Researcher: A lysine on one strand of the target, a DUF1344 domain-containing protein from Verrucomicrobiae, meets both chains of our starting antibody Fv.

The target sequence is: MKKTITILSALALSAGLSYAGCGKVDTTSGKITSYDAEKKIIVVEAEGGAKTTLTITPTSKYAGKDGKDVKIEDLQGKTVKVDSEHKKVTSVKEA

The starting Fv is: VH: EVKLVESGGDLVKPGGSLKLSCAASGFTISSYAMSWVRQTPDKRLEWVATINLGDGSTYYPDSVKGRFTISRDNAKNTLYLQIDSLKSEDTAIYFCARDSVGLGLDYWGQGTSVTVSS VL: DIVMTQSPATLSVTPGDRVSLSCRASQTVSDFLHWYQQKSHESPRLLIKFASDLESGIPSRFSGSGSGSDFTLSINSVEPEDVGVYYCQNDYKYPYTFGGGTKLEIK

Numbering runs sequentially along each chain, with H: for heavy, L: for light and no prefix for the target. What surrounds that lysine?

Modeller: It is Lys51, and H:Val101, L:Phe32, L:Asp91, L:Tyr92 and L:Tyr96 all contact it. The wider site is mostly strands, with loop residues Lys39 and Gln76. Every structure and binding effect here is computed, not measured. Each trial is compared with the baseline, the best design so far.

Researcher: Is L:aspartate 91 to glutamate expected to increase affinity for the target?

Modeller: Yes, an increase is expected. In CDR-L3, L:Asp91 makes a backbone hydrogen bond to Lys51, whereas the glutamate only grazes that lysine in this model. A longer acid might place its charge more favorably, but the contacts don't explain the gain. L:Glu91 enters the baseline.

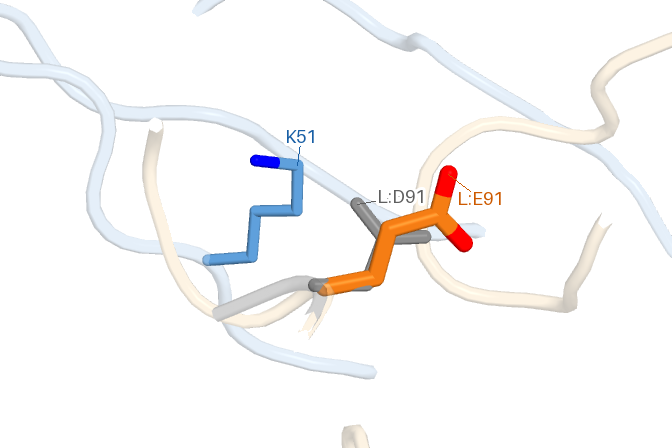
L:aspartate 91 to glutamate beside Lys51, with the old side chain gray, the new one orange and target residues blue. Only one of the repeated predictions is pictured each time, with dashes for its possible hydrogen bonds; the text goes by what most predictions agree on, which may be fewer bonds.

Researcher: Before I put H:valine 101 to tyrosine on the order sheet, does it hurt binding?

Modeller: Yes, predicted binding suffers badly. This CDR-H3 valine makes backbone hydrogen bonds to Thr33 and Ser34 and rests against Thr33 and Lys51. With tyrosine, no reliable binding arrangement emerges. The ring may be too large for a spot where the backbone comes so close to the target. The valine stays.

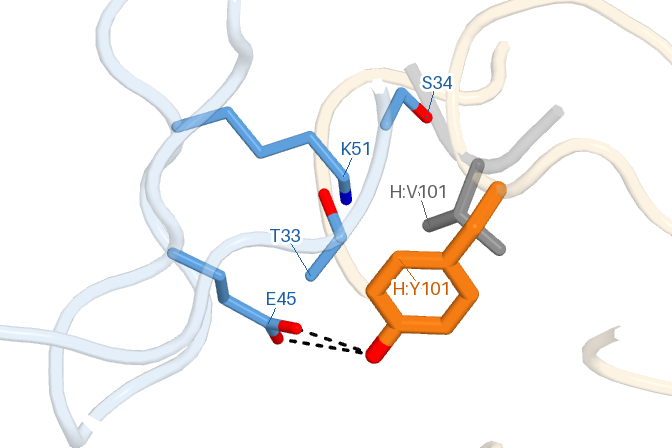
H:valine 101 to tyrosine, with the target's Thr33, Ser34, Glu45 and Lys51.

Researcher: True or false: H:glycine 102 to aspartate changes binding very little.

Modeller: False; predicted binding deteriorates sharply. This CDR-H3 glycine lightly brushes Val43 and Lys51, and the aspartate variant has no dependable placement on the target. Glycine fits tight spaces and allows unusual backbone angles, and either property could matter here, so it remains.

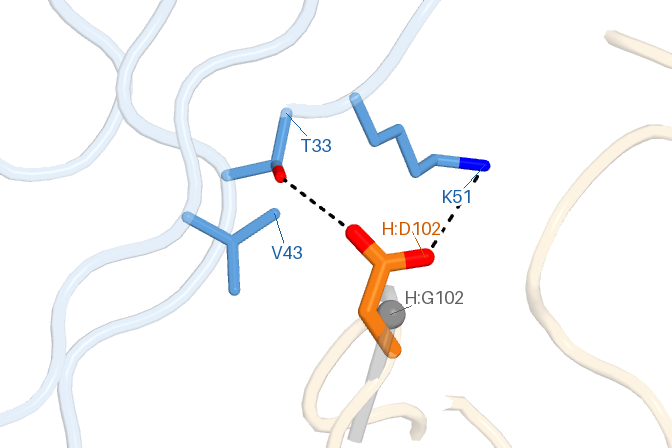
H:glycine 102 to aspartate, with the target's Thr33, Val43 and Lys51.

Researcher: Would L:phenylalanine 50 to leucine tighten or loosen the grip?

Modeller: Tighten it, by prediction. Both residues lie against Thr53 from CDR-L2, so the contact is unchanged and doesn't account for the gain. Perhaps the smaller, branched side chain fits the threonine more comfortably than a flat ring. L:Leu50 joins L:Glu91 in the baseline.

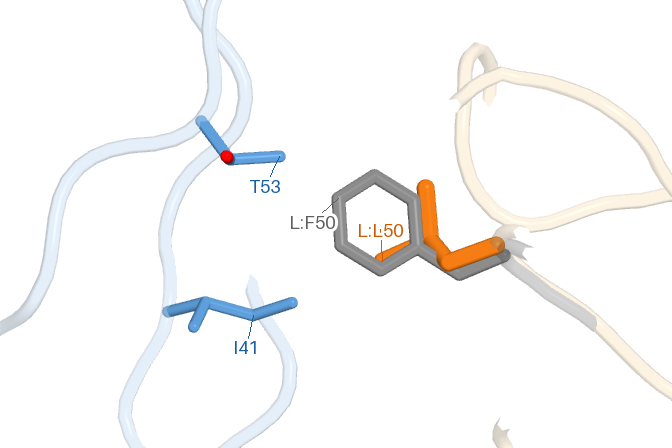
L:phenylalanine 50 to leucine, with the target's Ile41 and Thr53.

Researcher: Does H:tyrosine 59 to serine help or hurt?

Modeller: Neither, according to the prediction. The CDR-H2 tyrosine has only glancing contact with Lys31 and Glu45, and serine has no lasting contact with the target. The ring seems to contribute little, but with no clear gain the substitution is set aside.

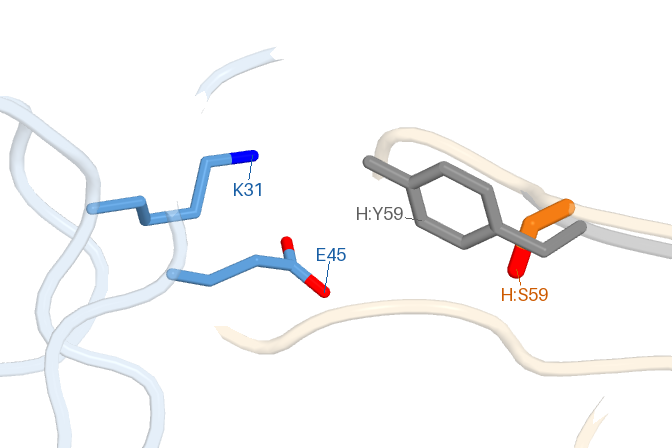
H:tyrosine 59 to serine, with the target's Lys31 and Glu45.

Researcher: Should H:serine 57 to aspartate increase affinity?

Modeller: No; little change is expected. The serine, also in CDR-H2, hydrogen-bonds to Lys31, and aspartate turns that into a salt bridge. H:Asp55 already pairs with this lysine, so another acid may add little beyond the cost of shedding its bound water. The baseline keeps serine.

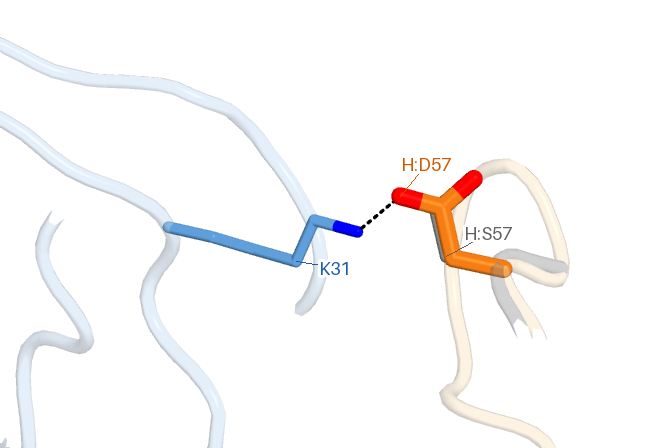
H:serine 57 to aspartate beside the target's Lys31.

Researcher: If I order H:valine 101 to glutamine, does binding suffer?

Modeller: Yes, it is predicted to weaken. Glutamine keeps the backbone bonds to Thr33 and Ser34 and the packing against Thr33, and H:Ser100 gains a backbone bond to Ser34. But position 101 no longer packs against Lys51, and L:Tyr92 loses its packing and a backbone hydrogen bond there. I infer that compact, nonpolar valine better supports the lysine's hydrocarbon stem. It is retained.

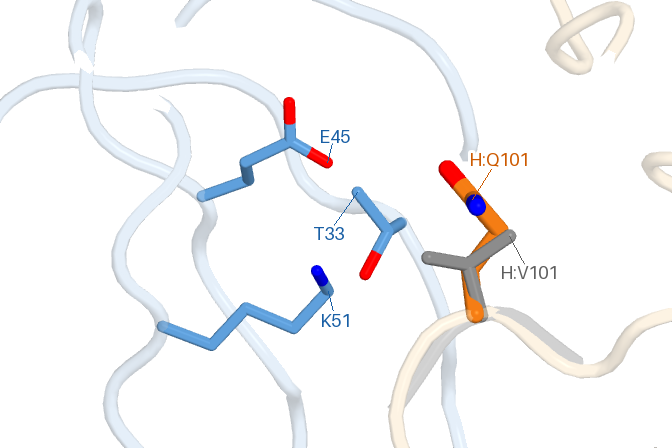
H:valine 101 to glutamine, with the target's Thr33, Glu45 and Lys51.

Researcher: True or false: H:glycine 102 to leucine leaves binding much as it is.

Modeller: False; the prediction is far worse. In place of glycine's light touch on Val43 and Lys51, there is no trustworthy model of the complex. Since an acid and a hydrophobe both fail, the likely problem is having a sizeable side chain here, whatever its chemistry. Glycine stays.

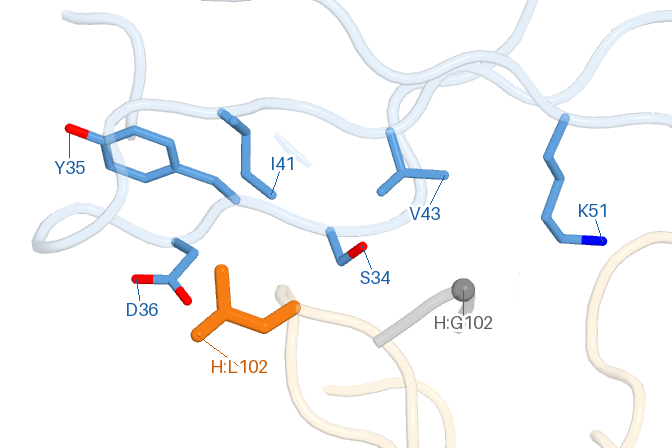
H:glycine 102 to leucine, laid onto the earlier design's pose, with the target's Ser34, Tyr35, Asp36, Ile41, Val43 and Lys51.

Researcher: Would L:phenylalanine 32 to leucine strengthen or weaken the hold?

Modeller: Neither, likely, in the model. The CDR-L1 ring covers Val43, Lys51, Thr52 and Thr53, while leucine reaches only Lys51 and Thr53. L:Glu91 also loses a backbone bond to Lys51 that it makes in the current baseline. Meanwhile L:Asp31 gains a hydrogen bond to Thr53, and L:Leu50 meets Ile41. The gains and losses may cancel, and phenylalanine is kept.

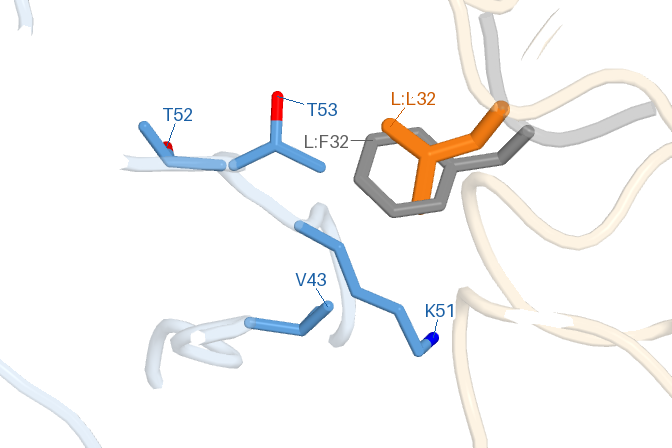
L:phenylalanine 32 to leucine, with the target's Val43, Lys51, Thr52 and Thr53.

Researcher: Is H:tyrosine 59 to glutamine a help or a hindrance?

Modeller: It is predicted to help. Tyrosine's faint contact with Lys31 and Glu45 goes, and glutamine makes no persistent target contact. Serine loses the same contacts without benefit, so removing the ring is not a sufficient explanation, and the contacts offer no other. The baseline now carries H:Gln59, L:Leu50 and L:Glu91.

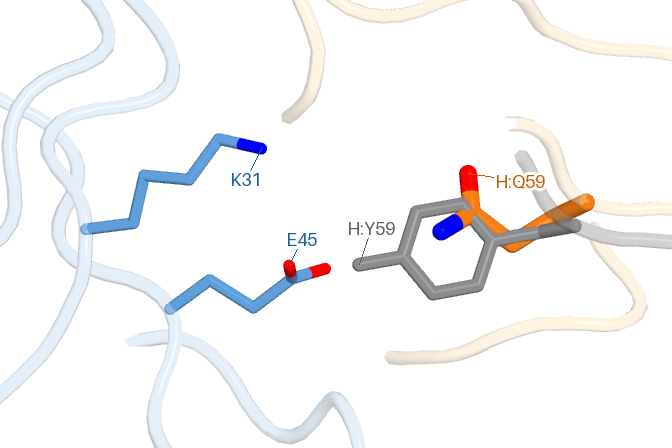
H:tyrosine 59 to glutamine, with the target's Lys31 and Glu45.

Researcher: Do you expect higher affinity from H:valine 101 to asparagine?

Modeller: No; a large decrease is expected. Asparagine preserves the backbone bonds and the Thr33 packing, and even adds a hydrogen bond to Glu45, while H:Ser100 bonds to Ser34 through the backbone. Like glutamine, though, it gives up valine's packing against Lys51. Extra polar contacts apparently cannot replace that nonpolar fit, so we keep valine.

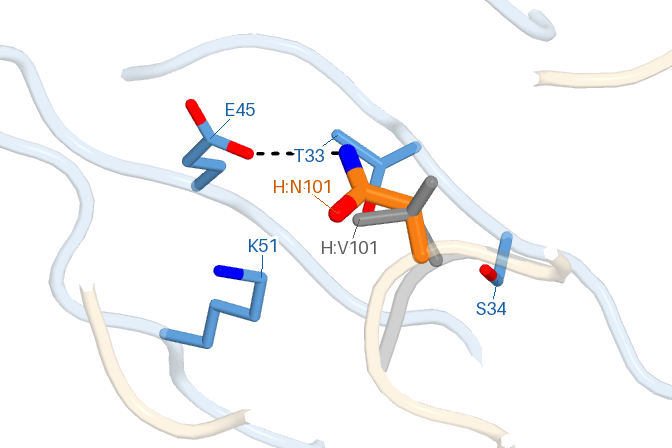
H:valine 101 to asparagine, with the target's Thr33, Ser34, Glu45 and Lys51.

Researcher: Before H:valine 101 to serine goes on the order sheet, does it harm binding?

Modeller: Yes, severely, in the prediction. The backbone bonds and Thr33 packing survive, and the H:Ser100 bond to Ser34 appears again. But Lys51 loses packing from this position, L:Tyr92 and L:Tyr96, and H:Ser57 loses its bond to Lys31. Smallness alone seems insufficient: valine probably supplies both the shape and the nonpolar surface needed. The baseline is unchanged.

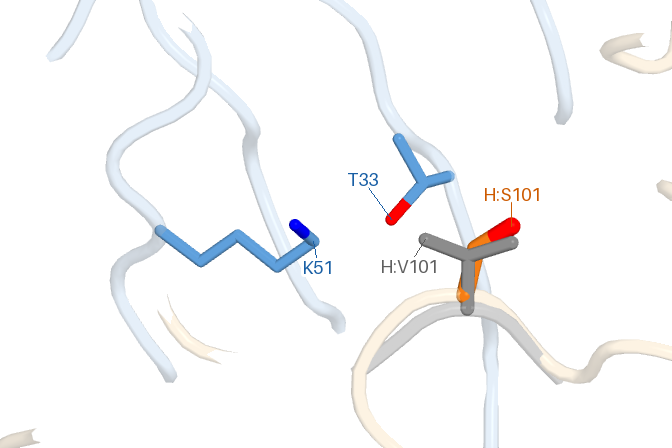
H:valine 101 to serine, with the target's Thr33 and Lys51.

Researcher: True or false: L:tyrosine 92 to aspartate makes little difference.

Modeller: False; computed binding falls steeply. This CDR-L3 tyrosine lies against Ala50 and Lys51 and hydrogen-bonds to the lysine, including backbone to backbone. Aspartate yields no convincing bound structure. An acid near a lysine sounds attractive, but the ring's packing may be what holds those backbone bonds in place. Tyrosine remains.

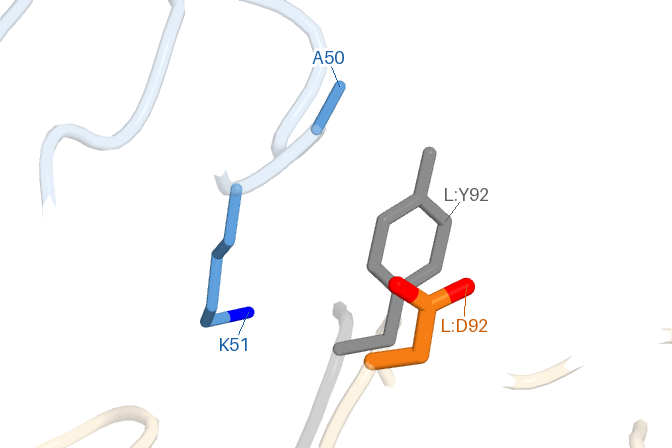
L:tyrosine 92 to aspartate, with the target's Ala50 and Lys51.

Researcher: Would L:tryptophan in place of tyrosine at position 96 tighten or loosen the grip?

Modeller: Loosen it greatly, the model says. L:Tyr96, in CDR-L3, both hydrogen-bonds to Lys51 and packs against it, whereas tryptophan hardly reaches it. L:Tyr92 also loses its backbone-to-backbone bond to Lys51, although L:Tyr94 picks up a hydrogen bond to Glu45. Tryptophan lacks the hydroxyl, and its bulk may disturb the loop. The substitution is dropped.

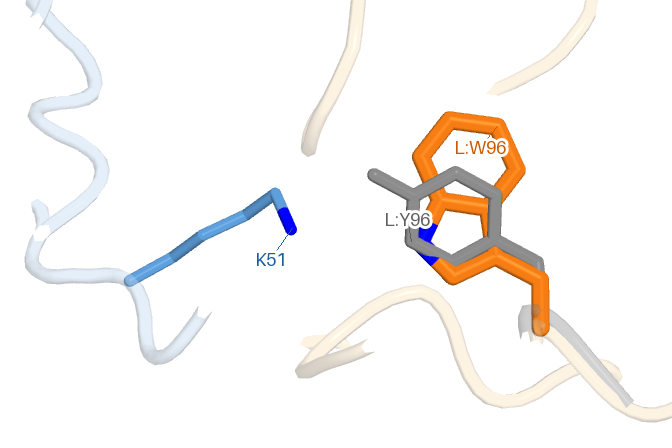
L:tyrosine 96 to tryptophan beside the target's Lys51, with the old binder laid onto the new pose.

Researcher: Does L:glutamate 91 to alanine help or hurt?

Modeller: It hurts predicted binding a great deal. The glutamate makes a backbone hydrogen bond to Lys51, and with alanine the complex cannot be modelled with confidence. Alanine has the same backbone groups, so the side chain seems to matter, perhaps by shaping the loop or keeping negative charge near the lysine. Both ideas fit aspartate being workable too. Glutamate stays.

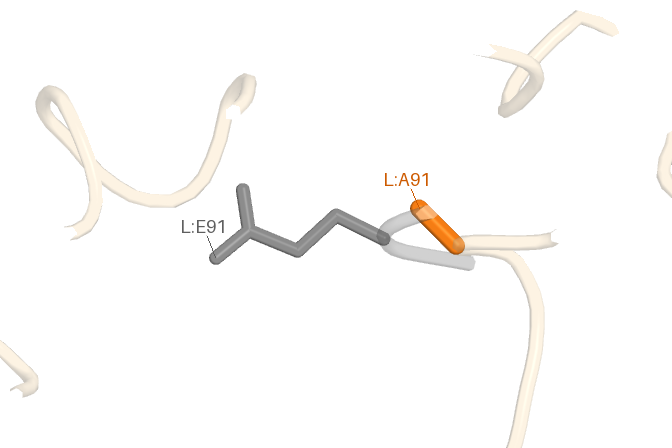
L:glutamate 91 to alanine, with no target residue close enough to be drawn.

Researcher: Is affinity expected to rise with H:leucine 53 to arginine?

Modeller: No; a decrease is expected. The CDR-H2 leucine sits against Gln76 and Gly77. Arginine keeps both contacts and adds a hydrogen bond to Gln76, so the contacts don't explain the loss. Positive charge may be unwelcome near this lysine-rich surface. Leucine is kept.

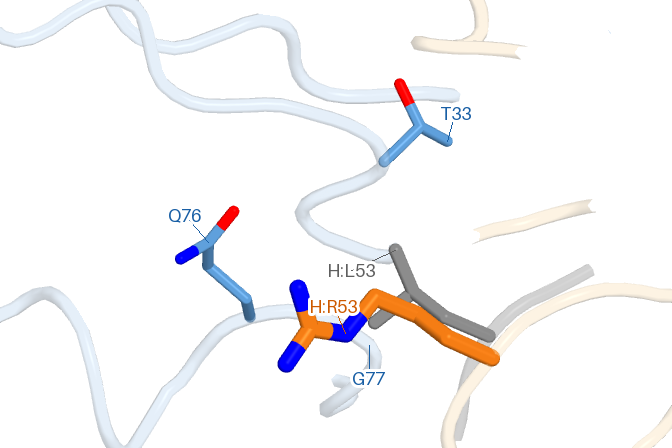
H:leucine 53 to arginine, with the target's Thr33, Gln76 and Gly77.

Researcher: Which design comes out best overall?

Modeller: The one combining L:aspartate 91 to glutamate, L:phenylalanine 50 to leucine and H:tyrosine 59 to glutamine. It is predicted to bind far better than the start, with moderate confidence in the modelled interface.

Its sequence is: VH: EVKLVESGGDLVKPGGSLKLSCAASGFTISSYAMSWVRQTPDKRLEWVATINLGDGSTQYPDSVKGRFTISRDNAKNTLYLQIDSLKSEDTAIYFCARDSVGLGLDYWGQGTSVTVSS VL: DIVMTQSPATLSVTPGDRVSLSCRASQTVSDFLHWYQQKSHESPRLLIKLASDLESGIPSRFSGSGSGSDFTLSINSVEPEDVGVYYCQNEYKYPYTFGGGTKLEIK

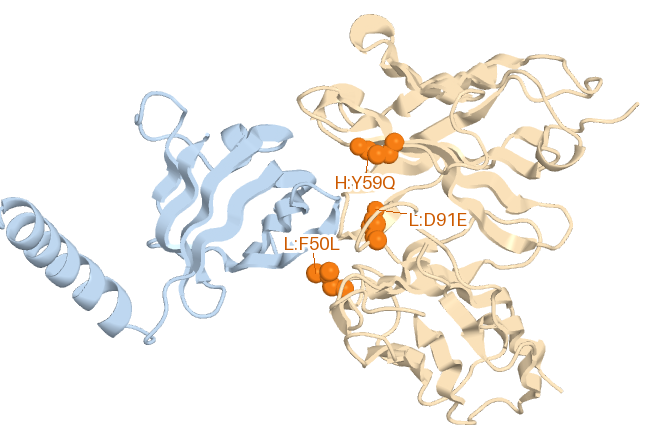
The whole final complex, with the target pale blue, the binder pale orange and the side chains that differ from the start as orange spheres.

Researcher: So what does this target want from a binder?

Modeller: Above all, the predictions favor a close fit around Lys51: compact, nonpolar H:Val101, which also bonds through its backbone to Thr33 and Ser34, glycine at H:102, tyrosines at L:92 and L:96, and an acid at L:91, preferably glutamate.

Further out, they favor leucine at L:50 against Thr53, leucine over arginine at H:53, and glutamine at H:59, for reasons unknown. L:32 accepts phenylalanine or leucine, and H:57 serine or aspartate. The salt bridges from H:Asp55 to Lys31 and L:Lys49 to Asp36 persist, as does H:Leu103 against Ser34 and Val43, though none is tested.

They argue against adding bulk at H:101, H:102 or L:96, stripping the acid from L:91, and trading the packing around Lys51 for polar groups, even when a new hydrogen bond appears.